# Nanobody variants against a nuclear transport factor 2 family protein

The target is a nuclear transport factor 2 family protein from Alphaproteobacteria, or possibly one domain of it: MADTDKELIVATVTDYMEGIRDGDGARIAHAFYSSVNLNSLDADGNLVLTPRSALEAMANSGTLPPNCSEITHIEINNDMALVKVIIDLPTLHYHDLLTLLRLNVGWKIVSKTYTTINK

The starting nanobody, numbered sequentially and not by an antibody scheme: QLQLVESGGGLVQAGGSMRLSCAASGTLRIAIMGWHRQAPGKQRELVARIVLENTKYDDSVKGRFTISRDNTKNTVYLQMNSLKVEDTAVYYCAAYAFKIIGGPDIVRLYWGQGTQVTVSS

Predicted complex (target, then binder):
């Protein structure tokens, strides 16, 4: 049961990672719950809430630099999961903390909080 | 730690059929297996994937291609029917696999060497 969930969680997160890599907003949308903001800080330390649709639009525009990513941590507790992802871009890394819930329609990302680190 | 070997590619007439195979060897636990393709001058794109019993297909191949898996041979197949000239590409087997080490789970993407599929009109 937990092993089966882990593989399904990887499948959901892979839709996100490949959506970013390939500029495919539909795959990103499939990975997320519909009403999700992406949480980060601006240069002044203020909270920025970016709607998921903005990420989808950026991916679909074809303007993302070449990138690759990997999952570096998976933790599962019953119907909840935490997944860490690093996305490597030419000039910076994204470090994502993704939380997922096992909804009736399957595992979905319900929260993304992230930071960027310059190279 | 994981090797993926594709076979079955070649030349086929439009409307024809072809079956690709990908054998996985190694000790890593595989979460997802699938097929990607790269046509000349284009980016590599997902064609089909399988996780447990769940399959997903690119819209351009739905109803024509079928991904399947033989659990006893650790092998994944892509049955390609009603082939079109636009299906011409190098087809790559791909797998996301767990690194088995005490500590956090790391999941990495592994690729095969690719096999050429050419569909002539």
């Amino acid at each position: 049961m937990a092993d089966t969930d882990k593989e399904l969680i990887v499948a959901t997160v892979t839709d996100y990672m490949e959506g970013i890599r390939d500029g495919d907003g539909a795959r990103i949308a499939h990975a997320f719950y519909s009403s999700v903001n992406l949480n980060s800080l601006d240069a002044d330390g203020n909270l920025v809430l970016t709607p998921r649709s903005a990420l989808e639009a950026m991916a679909n525009s074809g303007t993302l630099p070449p990138n690759c990513s990997e999952i570096t941590h998976i933790e599962i507790n019953n119907d909840m999961a935490l997944v860490k992802v690093i996305i490597d871009l030419p000039t910076l890394h994204y470090h994502d903390l993704l939380t997922l819930l096992r909804l009736n329609v399957g595992w979905k990302i319900v929260s993304k909080t992230y930071t960027t680190i310059n190279k | 730690q994981l090797q993926l070997v594709e076979s079955g590619g070649g030349l086929v007439q439009a409307g024809g059929s072809m079956r690709l195979s990908c054998a996985a060897s190694g000790t890593l636990r595989i979460a997802i297996m699938g097929w990607h393709r790269q046509a000349p001058g284009k980016q590599r794109e997902l064609v089909a994937r399988i996780v447990l019993e769940n399959t997903k297909y690119d819209d351009s191949v739905k109803g024509r291609f079928t991904i399947s898996r033989d659990n006893t041979k650790n092998t994944v197949y892509l049955q390609m029917n009603s082939l079109k000239v636009e299906d011409t590409a190098v087809y790559y087997c791909a797998a996301y696999a767990f690194k088995i080490i005490g500590g956090p789970d790391i999941v990495r993407l592994y690729w095969g060497q690719g096999t050429q599929v050419t569909v002539s009109s």

Every structure and every effect on binding here is computed, not measured.

1. How do N54→F, P104→N and V107→W look for binding? In the template (the best binder so far), N54 grazes target L8, P104 rests on target H73, and V107 packs against target V10 and I71, pairing backbones with I71. Poor: predicted binding deteriorates. No reliable pose emerges, though tryptophan may be too large for the valine's place.

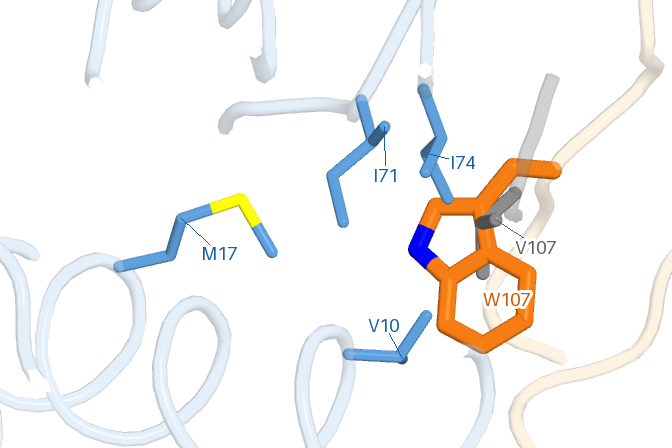
V107→W overlaid on the template's pose, with the old side chain gray, the new one orange, and target V10, M17, I71 and I74 blue. In every panel, a dashed line is a polar contact in that particular model; the description keeps to bonds found in a majority of the models.

2. Are R49→A and F98→E worth making? Binder R49 contacts target A11 and forms a salt bridge with D15, while binder F98 lies against target K6 and V10. Probably not; binding is predicted to fall sharply. The binder cannot be placed with confidence. Alanine cannot keep the salt bridge, and glutamate would put a charge beside nonpolar V10, so either could be responsible.

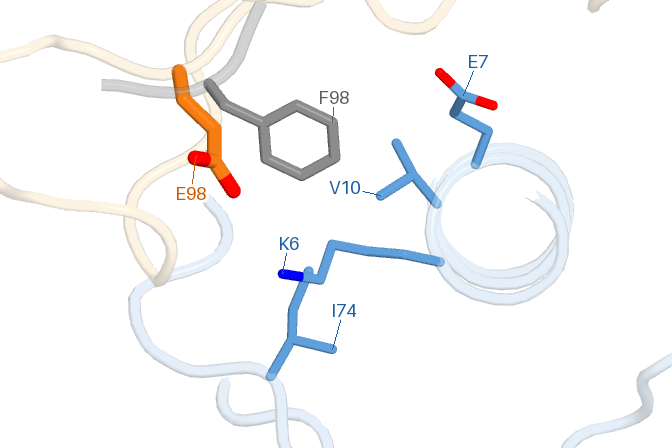
F98→E overlaid on the template's pose, with target K6, E7, V10 and I74.

3. Is it fair to claim that R49→Y with V107→L makes a better binder, given that R49 pairs with target D15 and V107 sits against target V10 and I71? No, it is predicted to bind far worse. Its contacts are uncertain, but tyrosine lacks the positive charge, and the longer leucine may fit less neatly.

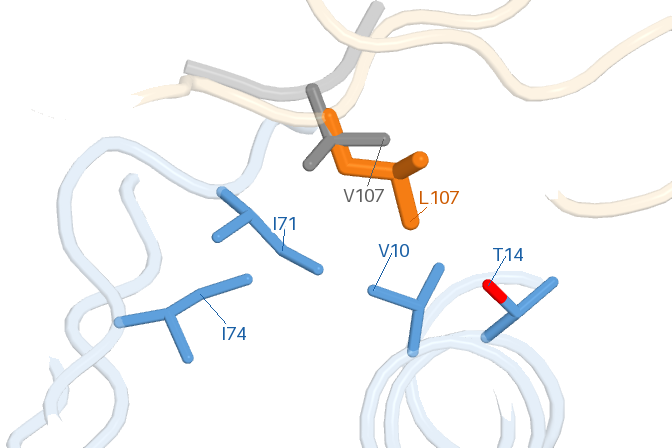
V107→L overlaid on the template's pose, with target V10, T14, I71 and I74.

4. How do R29→K, P104→D and I106→V alter the interaction? Binder R29 forms salt bridges with target D3 and E7, P104 meets target H73, and I106 skims target strand residues E70 to T72. The modelled interaction is greatly diminished. With no dependable structure, the cause stays open, although lysine may not reproduce the reach and hydrogen bonding of arginine.

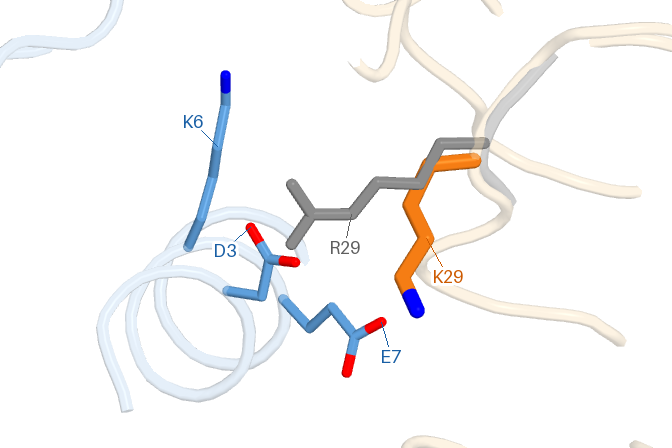
R29→K with target D3, K6 and E7.

5. If the template acquires A31→L and R49→Y, where A31 touches target V10 and R49 pairs with target D15, which way does binding move? Steeply downward, the prediction says. No clear binding position is found. Both designs containing R49→Y fare badly, which casts suspicion on the lost charge, but leucine might also crowd the target helix.

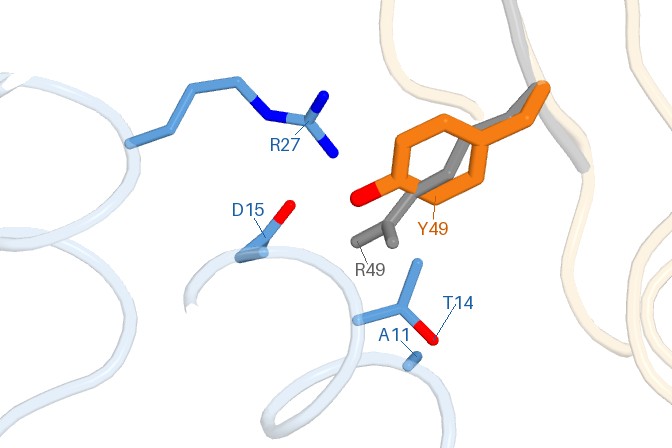
R49→Y overlaid on the template's pose, with target A11, T14, D15 and R27.

6. How do R29→T and D105→L look? Binder R29 pairs with target D3 and E7, while binder D105 pairs with target K6, bonds to the H73 backbone and touches I74. Very poor; computed binding deteriorates greatly. The new arrangement is unresolved. Each replacement removes a charge that complements the target, which plausibly accounts for the loss.

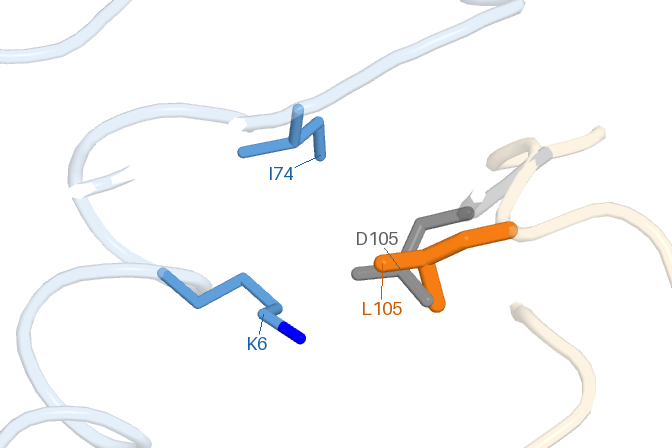
D105→L overlaid on the template's pose, with target K6 and I74.

7. Is it worth making K99→S and I106→V, when K99 has no lasting contact and I106 only brushes target E70, I71 and T72? Probably, yes. A gain in binding is predicted, and both replacements enter the template. Binder V106 now packs against target T72, perhaps because valine suits an extended backbone beside that strand. S99 has no steady partner either, so contacts do not explain any contribution it makes.

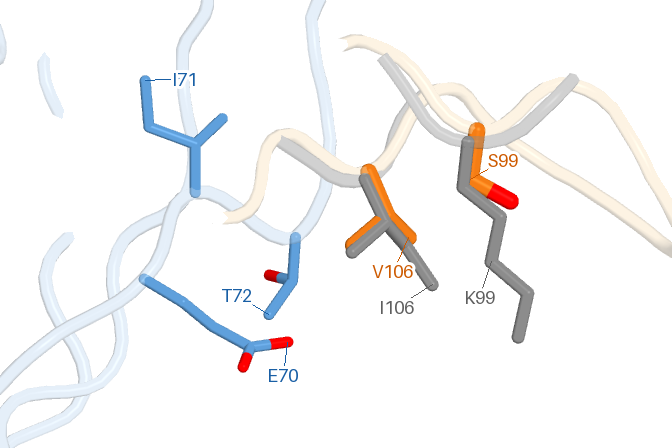
I106→V and K99→S with target E70, I71 and T72.

8. Would you agree that F98→L, V106→Y and V107→T improve on this template? F98 covers target K6 and V10, V106 meets target T72, and V107 lies on target V10 and I71. No; predicted binding is much worse. The pose is too uncertain to read. A smaller residue at 98 and a polar one at 107 may erode the packing around V10, and tyrosine may be too bulky at 106.

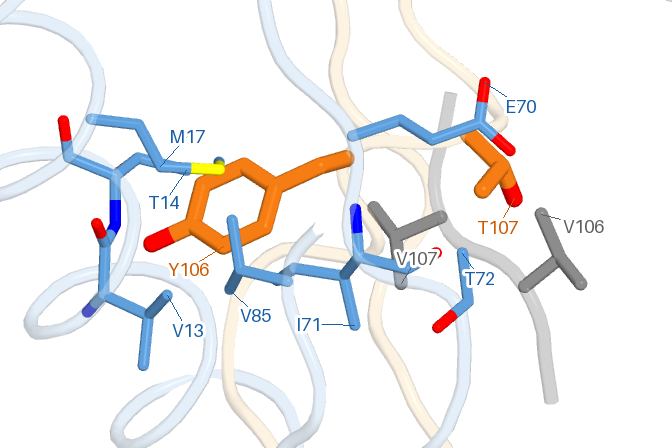
V106→Y and V107→T overlaid on the template's pose, with target residues including T14, M17, I71 and T72.

9. What do L52→I, P104→L and D105→T do to the interaction? In the template, L52 rests against target T4, E7 and L8, P104 touches target H73, and D105 forms a salt bridge with target K6. The predicted interaction is enhanced, and all three are carried forward. I52 and L104 keep the same partners. T105 gives up the salt bridge but makes backbone hydrogen bonds with target H73 and I74 and packs against I74, while binder F98 gains contact with target E7. Closer pairing with the strand may outweigh the lost charge, though no single replacement can take the credit.

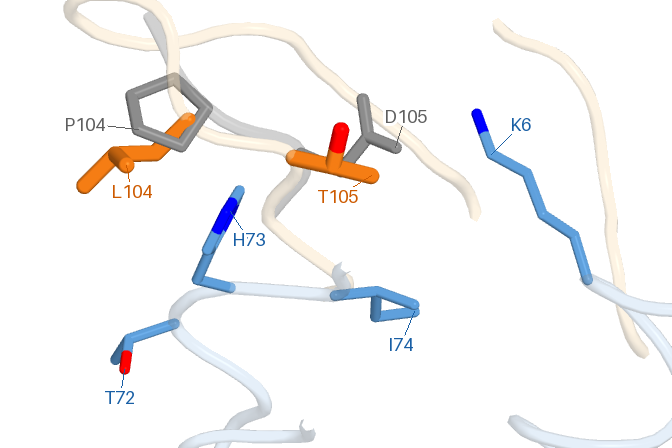
D105→T and P104→L with target K6, T72, H73 and I74.

10. Where would binding go with Y96→V and T105→Y? Binder Y96 lies on target T14 and E18 and hydrogen-bonds to E18, and binder T105 runs alongside target H73 and I74. Far downward, by prediction. No trustworthy complex results. Valine has neither the reach nor the hydroxyl of Y96, and a large ring at 105 could disturb the strand pairing.

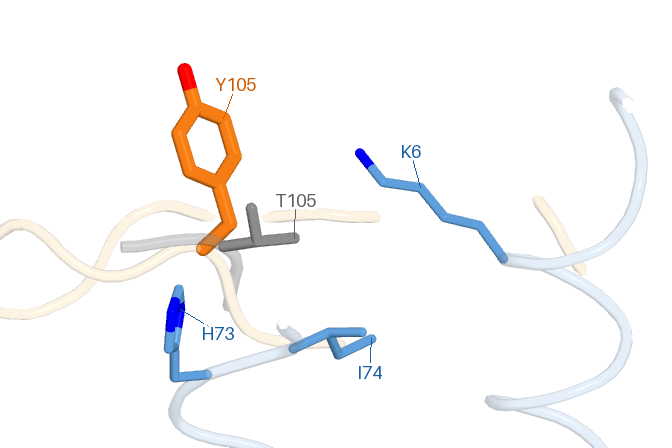
T105→Y overlaid on the template's pose, with target K6, H73 and I74.

11. What is the outlook for R49→V with V51→W, where R49 pairs with target D15 and V51 nestles against target E7 and A11? Poor, with a large predicted drop in binding. The binder's placement is uncertain. The salt bridge is necessarily forfeited, and tryptophan probably needs more room than the helix surface allows.

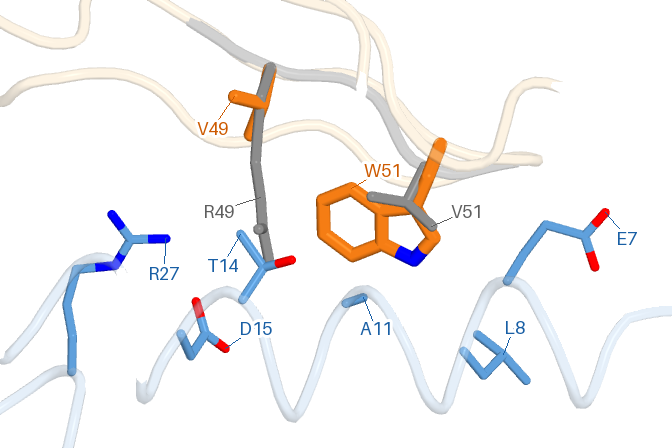
V51→W and R49→V overlaid on the template's pose, with target residues including E7, L8, A11 and D15.

12. Would R29→K and T105→D pay off? Here R29 bonds to the backbone of target D3 and pairs with E7, while T105 makes backbone bonds with target H73 and I74. Probably not; binding is predicted to fall. K29 forms salt bridges with D3 and E7, and D105 forms one with target K6, but both positions lose their backbone hydrogen bonds. Charge pairing alone seems not to make up for them.

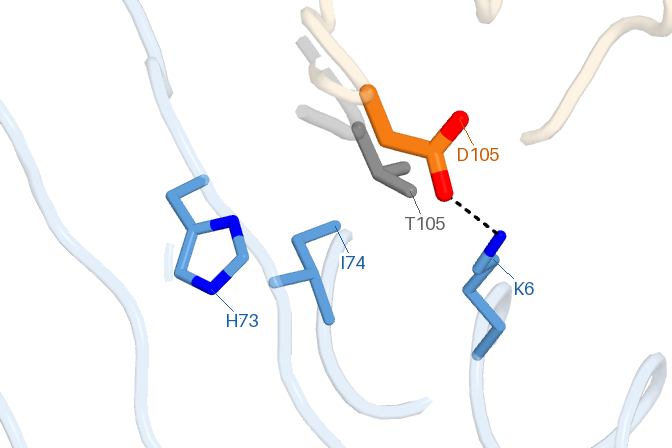
T105→D with target K6, H73 and I74.

13. Does a design with R49→W and K56→R beat the template, in which both residues form salt bridges with target D15? No, its computed binding is far worse. There is no firm pose to inspect. Arginine preserves the charge at 56, so the neutral, bulky tryptophan at 49 is the likelier cause, although the two are not separated.

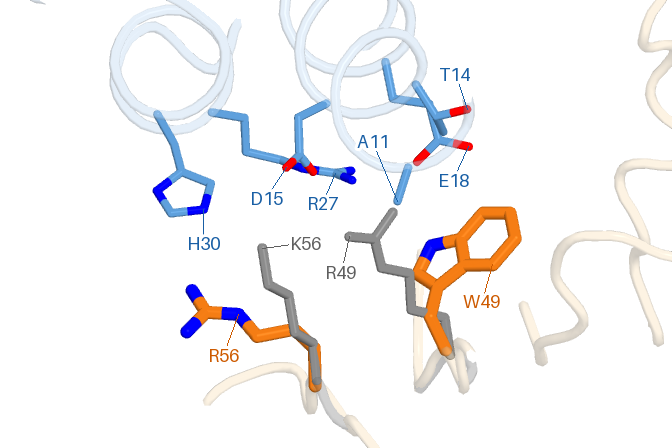
R49→W and K56→R overlaid on the template's pose, with target residues including T14, D15, E18 and R27.

14. How is the interaction changed by I52→A and T105→E, given that I52 covers target T4, E7 and L8 and T105 pairs with target H73 and I74? It is predicted to be diminished. A52 merely grazes T4, and E105 trades the strand contacts for a salt bridge with target K6. Binder V51 picks up target L8, but F98 loses target E7 and L104 loses target H73. Looser contact with both helix and strand is a likely explanation.

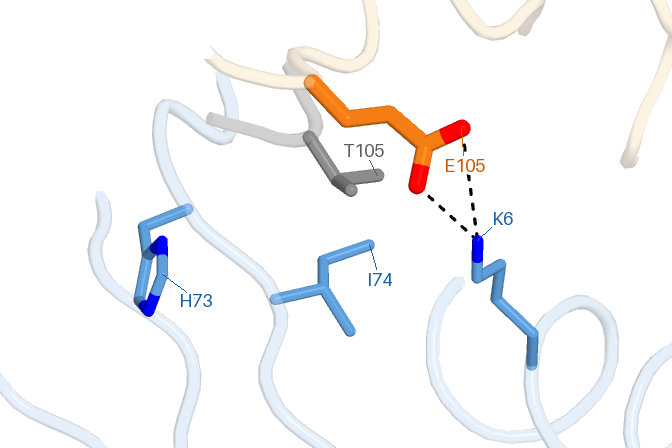
T105→E with target K6, H73 and I74.

15. Suppose the template takes I32→M and G103→T, where I32 packs against target V10, A11 and T14 and G103 hardly reaches target H73. Which way does binding move? Far downward, the model suggests. M32 keeps A11 and T14 but loses V10, and T103 finds no stable partner. Binder L46 gains target R27, yet A31 leaves target E7, and L104's packing and a T105 hydrogen bond to target H73 disappear. Methionine may fit the helix less well, or the loop may need glycine's flexibility.

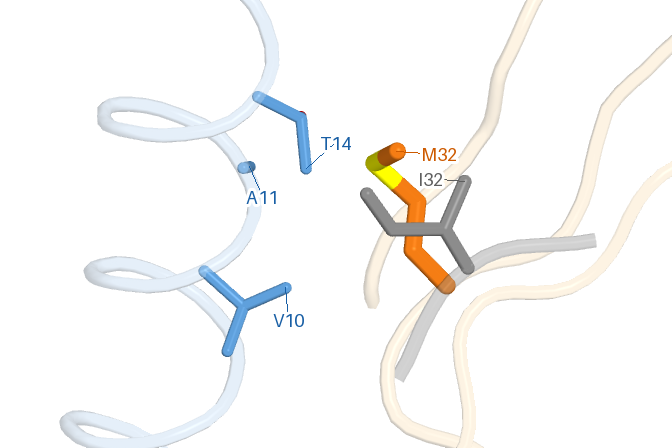
I32→M with target V10, A11 and T14.

16. How do I32→H and R108→N look, with I32 lying on target V10, A11 and T14 and R108 forming a salt bridge with target E70? Very poor; modelled binding deteriorates sharply. The new contacts cannot be assigned reliably. Histidine is probably too polar for this largely nonpolar patch, and asparagine offers E70 no opposite charge.

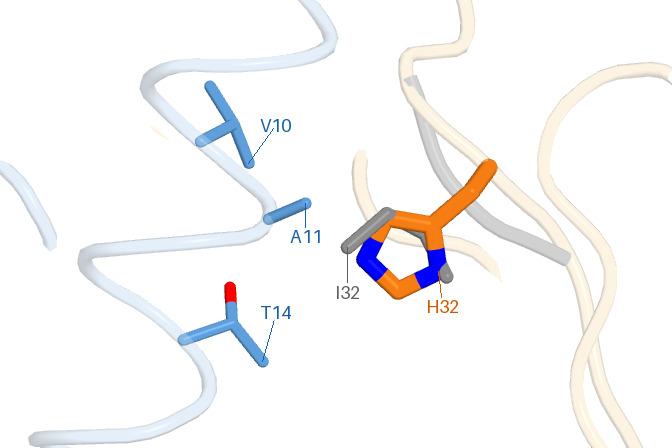
I32→H overlaid on the template's pose, with target V10, A11 and T14.

17. Are R29→K, Y96→K and T105→D worthwhile together? R29 engages target D3 and E7, Y96 target T14 and E18, and T105 target H73 and I74. Probably not; a steep fall is predicted, and no convincing pose remains. This is design 12 plus Y96→K, so the further loss points to that replacement. Although lysine could pair with E18, it apparently cannot stand in for the tyrosine's ring and hydroxyl.

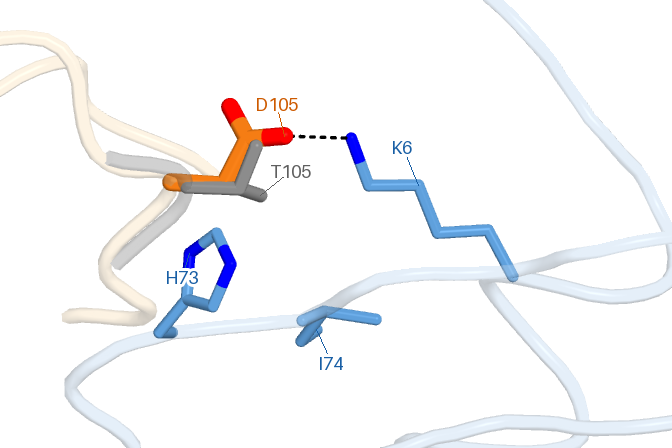
T105→D with target K6, H73 and I74.

18. Can L104→S with T105→D be called an improvement on the template, where L104 leans on target H73 and T105 makes backbone bonds with target H73 and I74? Yes, it is predicted to bind better, and both replacements are kept. S104 hydrogen-bonds to H73. D105 forms a salt bridge with target K6, packs against K6 and I74, and retains a backbone bond to H73. Binder R108 also adds packing against target E70. Serine may let aspartate reach K6 without leaving the strand, which it does not manage in design 12.

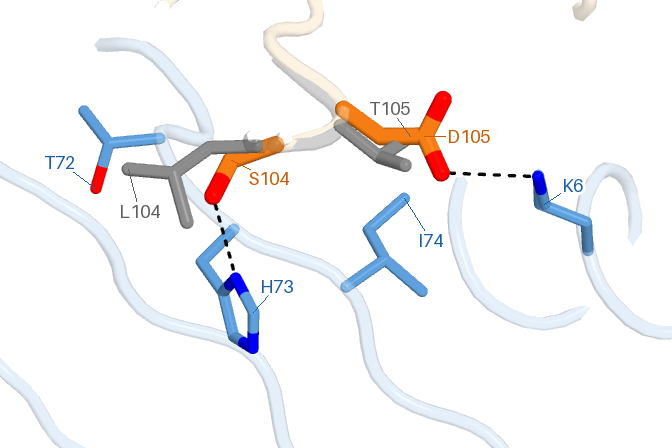
T105→D and L104→S with target K6, T72, H73 and I74.

19. How do R49→T and R108→F affect the interaction? R49 now hydrogen-bonds to target T14 and pairs with D15, close to the like-charged target R27, and R108 pairs with target E70. The computed interaction is greatly diminished. T49 holds no steady contact and F108 only skims E70. Binder F98 gains target I74, but R29 loses its salt bridge to target D3. The missing charge pairs seem to cost more than any relief from repulsion by R27 returns.

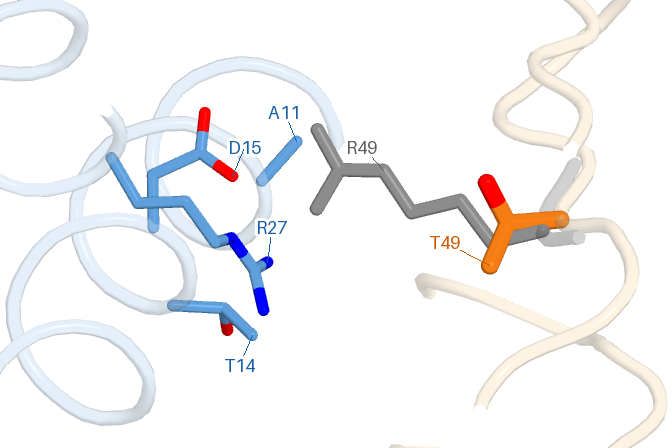
R49→T with target A11, T14, D15 and R27.

Design 18 ranks best overall, with a confidently modelled interface and far better predicted binding than the start. It differs from the start by L52→I, K99→S, P104→S and I106→V, with position 105 back at aspartate.

Its sequence: QLQLVESGGGLVQAGGSMRLSCAASGTLRIAIMGWHRQAPGKQRELVARIVIENTKYDDSVKGRFTISRDNTKNTVYLQMNSLKVEDTAVYYCAAYAFSIIGGSDVVRLYWGQGTQVTVSS

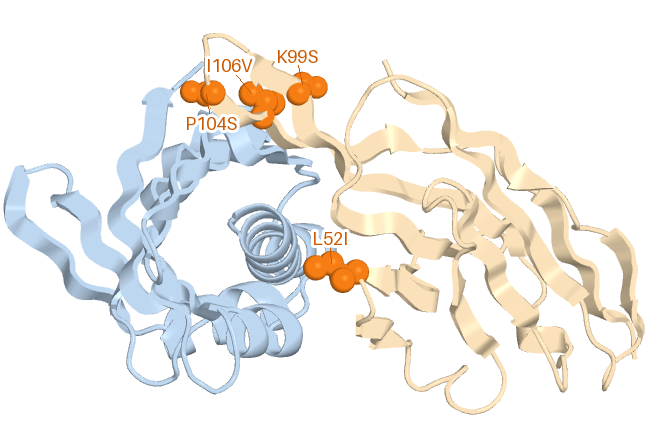
The final complex, with the target pale blue, the binder pale orange and side chains that differ from the start as orange spheres.

What does this target want from a binder? The predictions favor a nonpolar center against the helix carrying target V10, A11 and T14. The binder supplies small A31, branched I32, V51, I52 and V107, and aromatic F98 and Y96, the last also hydrogen-bonding to target E18. Around this center they favor complementary charges: R29 for target D3 and E7, R49 and K56 for target D15, and R108 for target E70.

Along the target strand from I71 to I74, the predictions favor a CDR3 loop that keeps its backbone hydrogen bonds, with valines at 106 and 107. Binder L104 with T105 serves here, and S104 with D105 ranks higher. They disfavor designs that replace R49 or Y96, shrink I52, add bulk at 31, 51 or 107, put polar groups against target V10, or gain a salt bridge at the expense of strand pairing. Because the replacements come in groups, most of these single-position preferences remain inferences.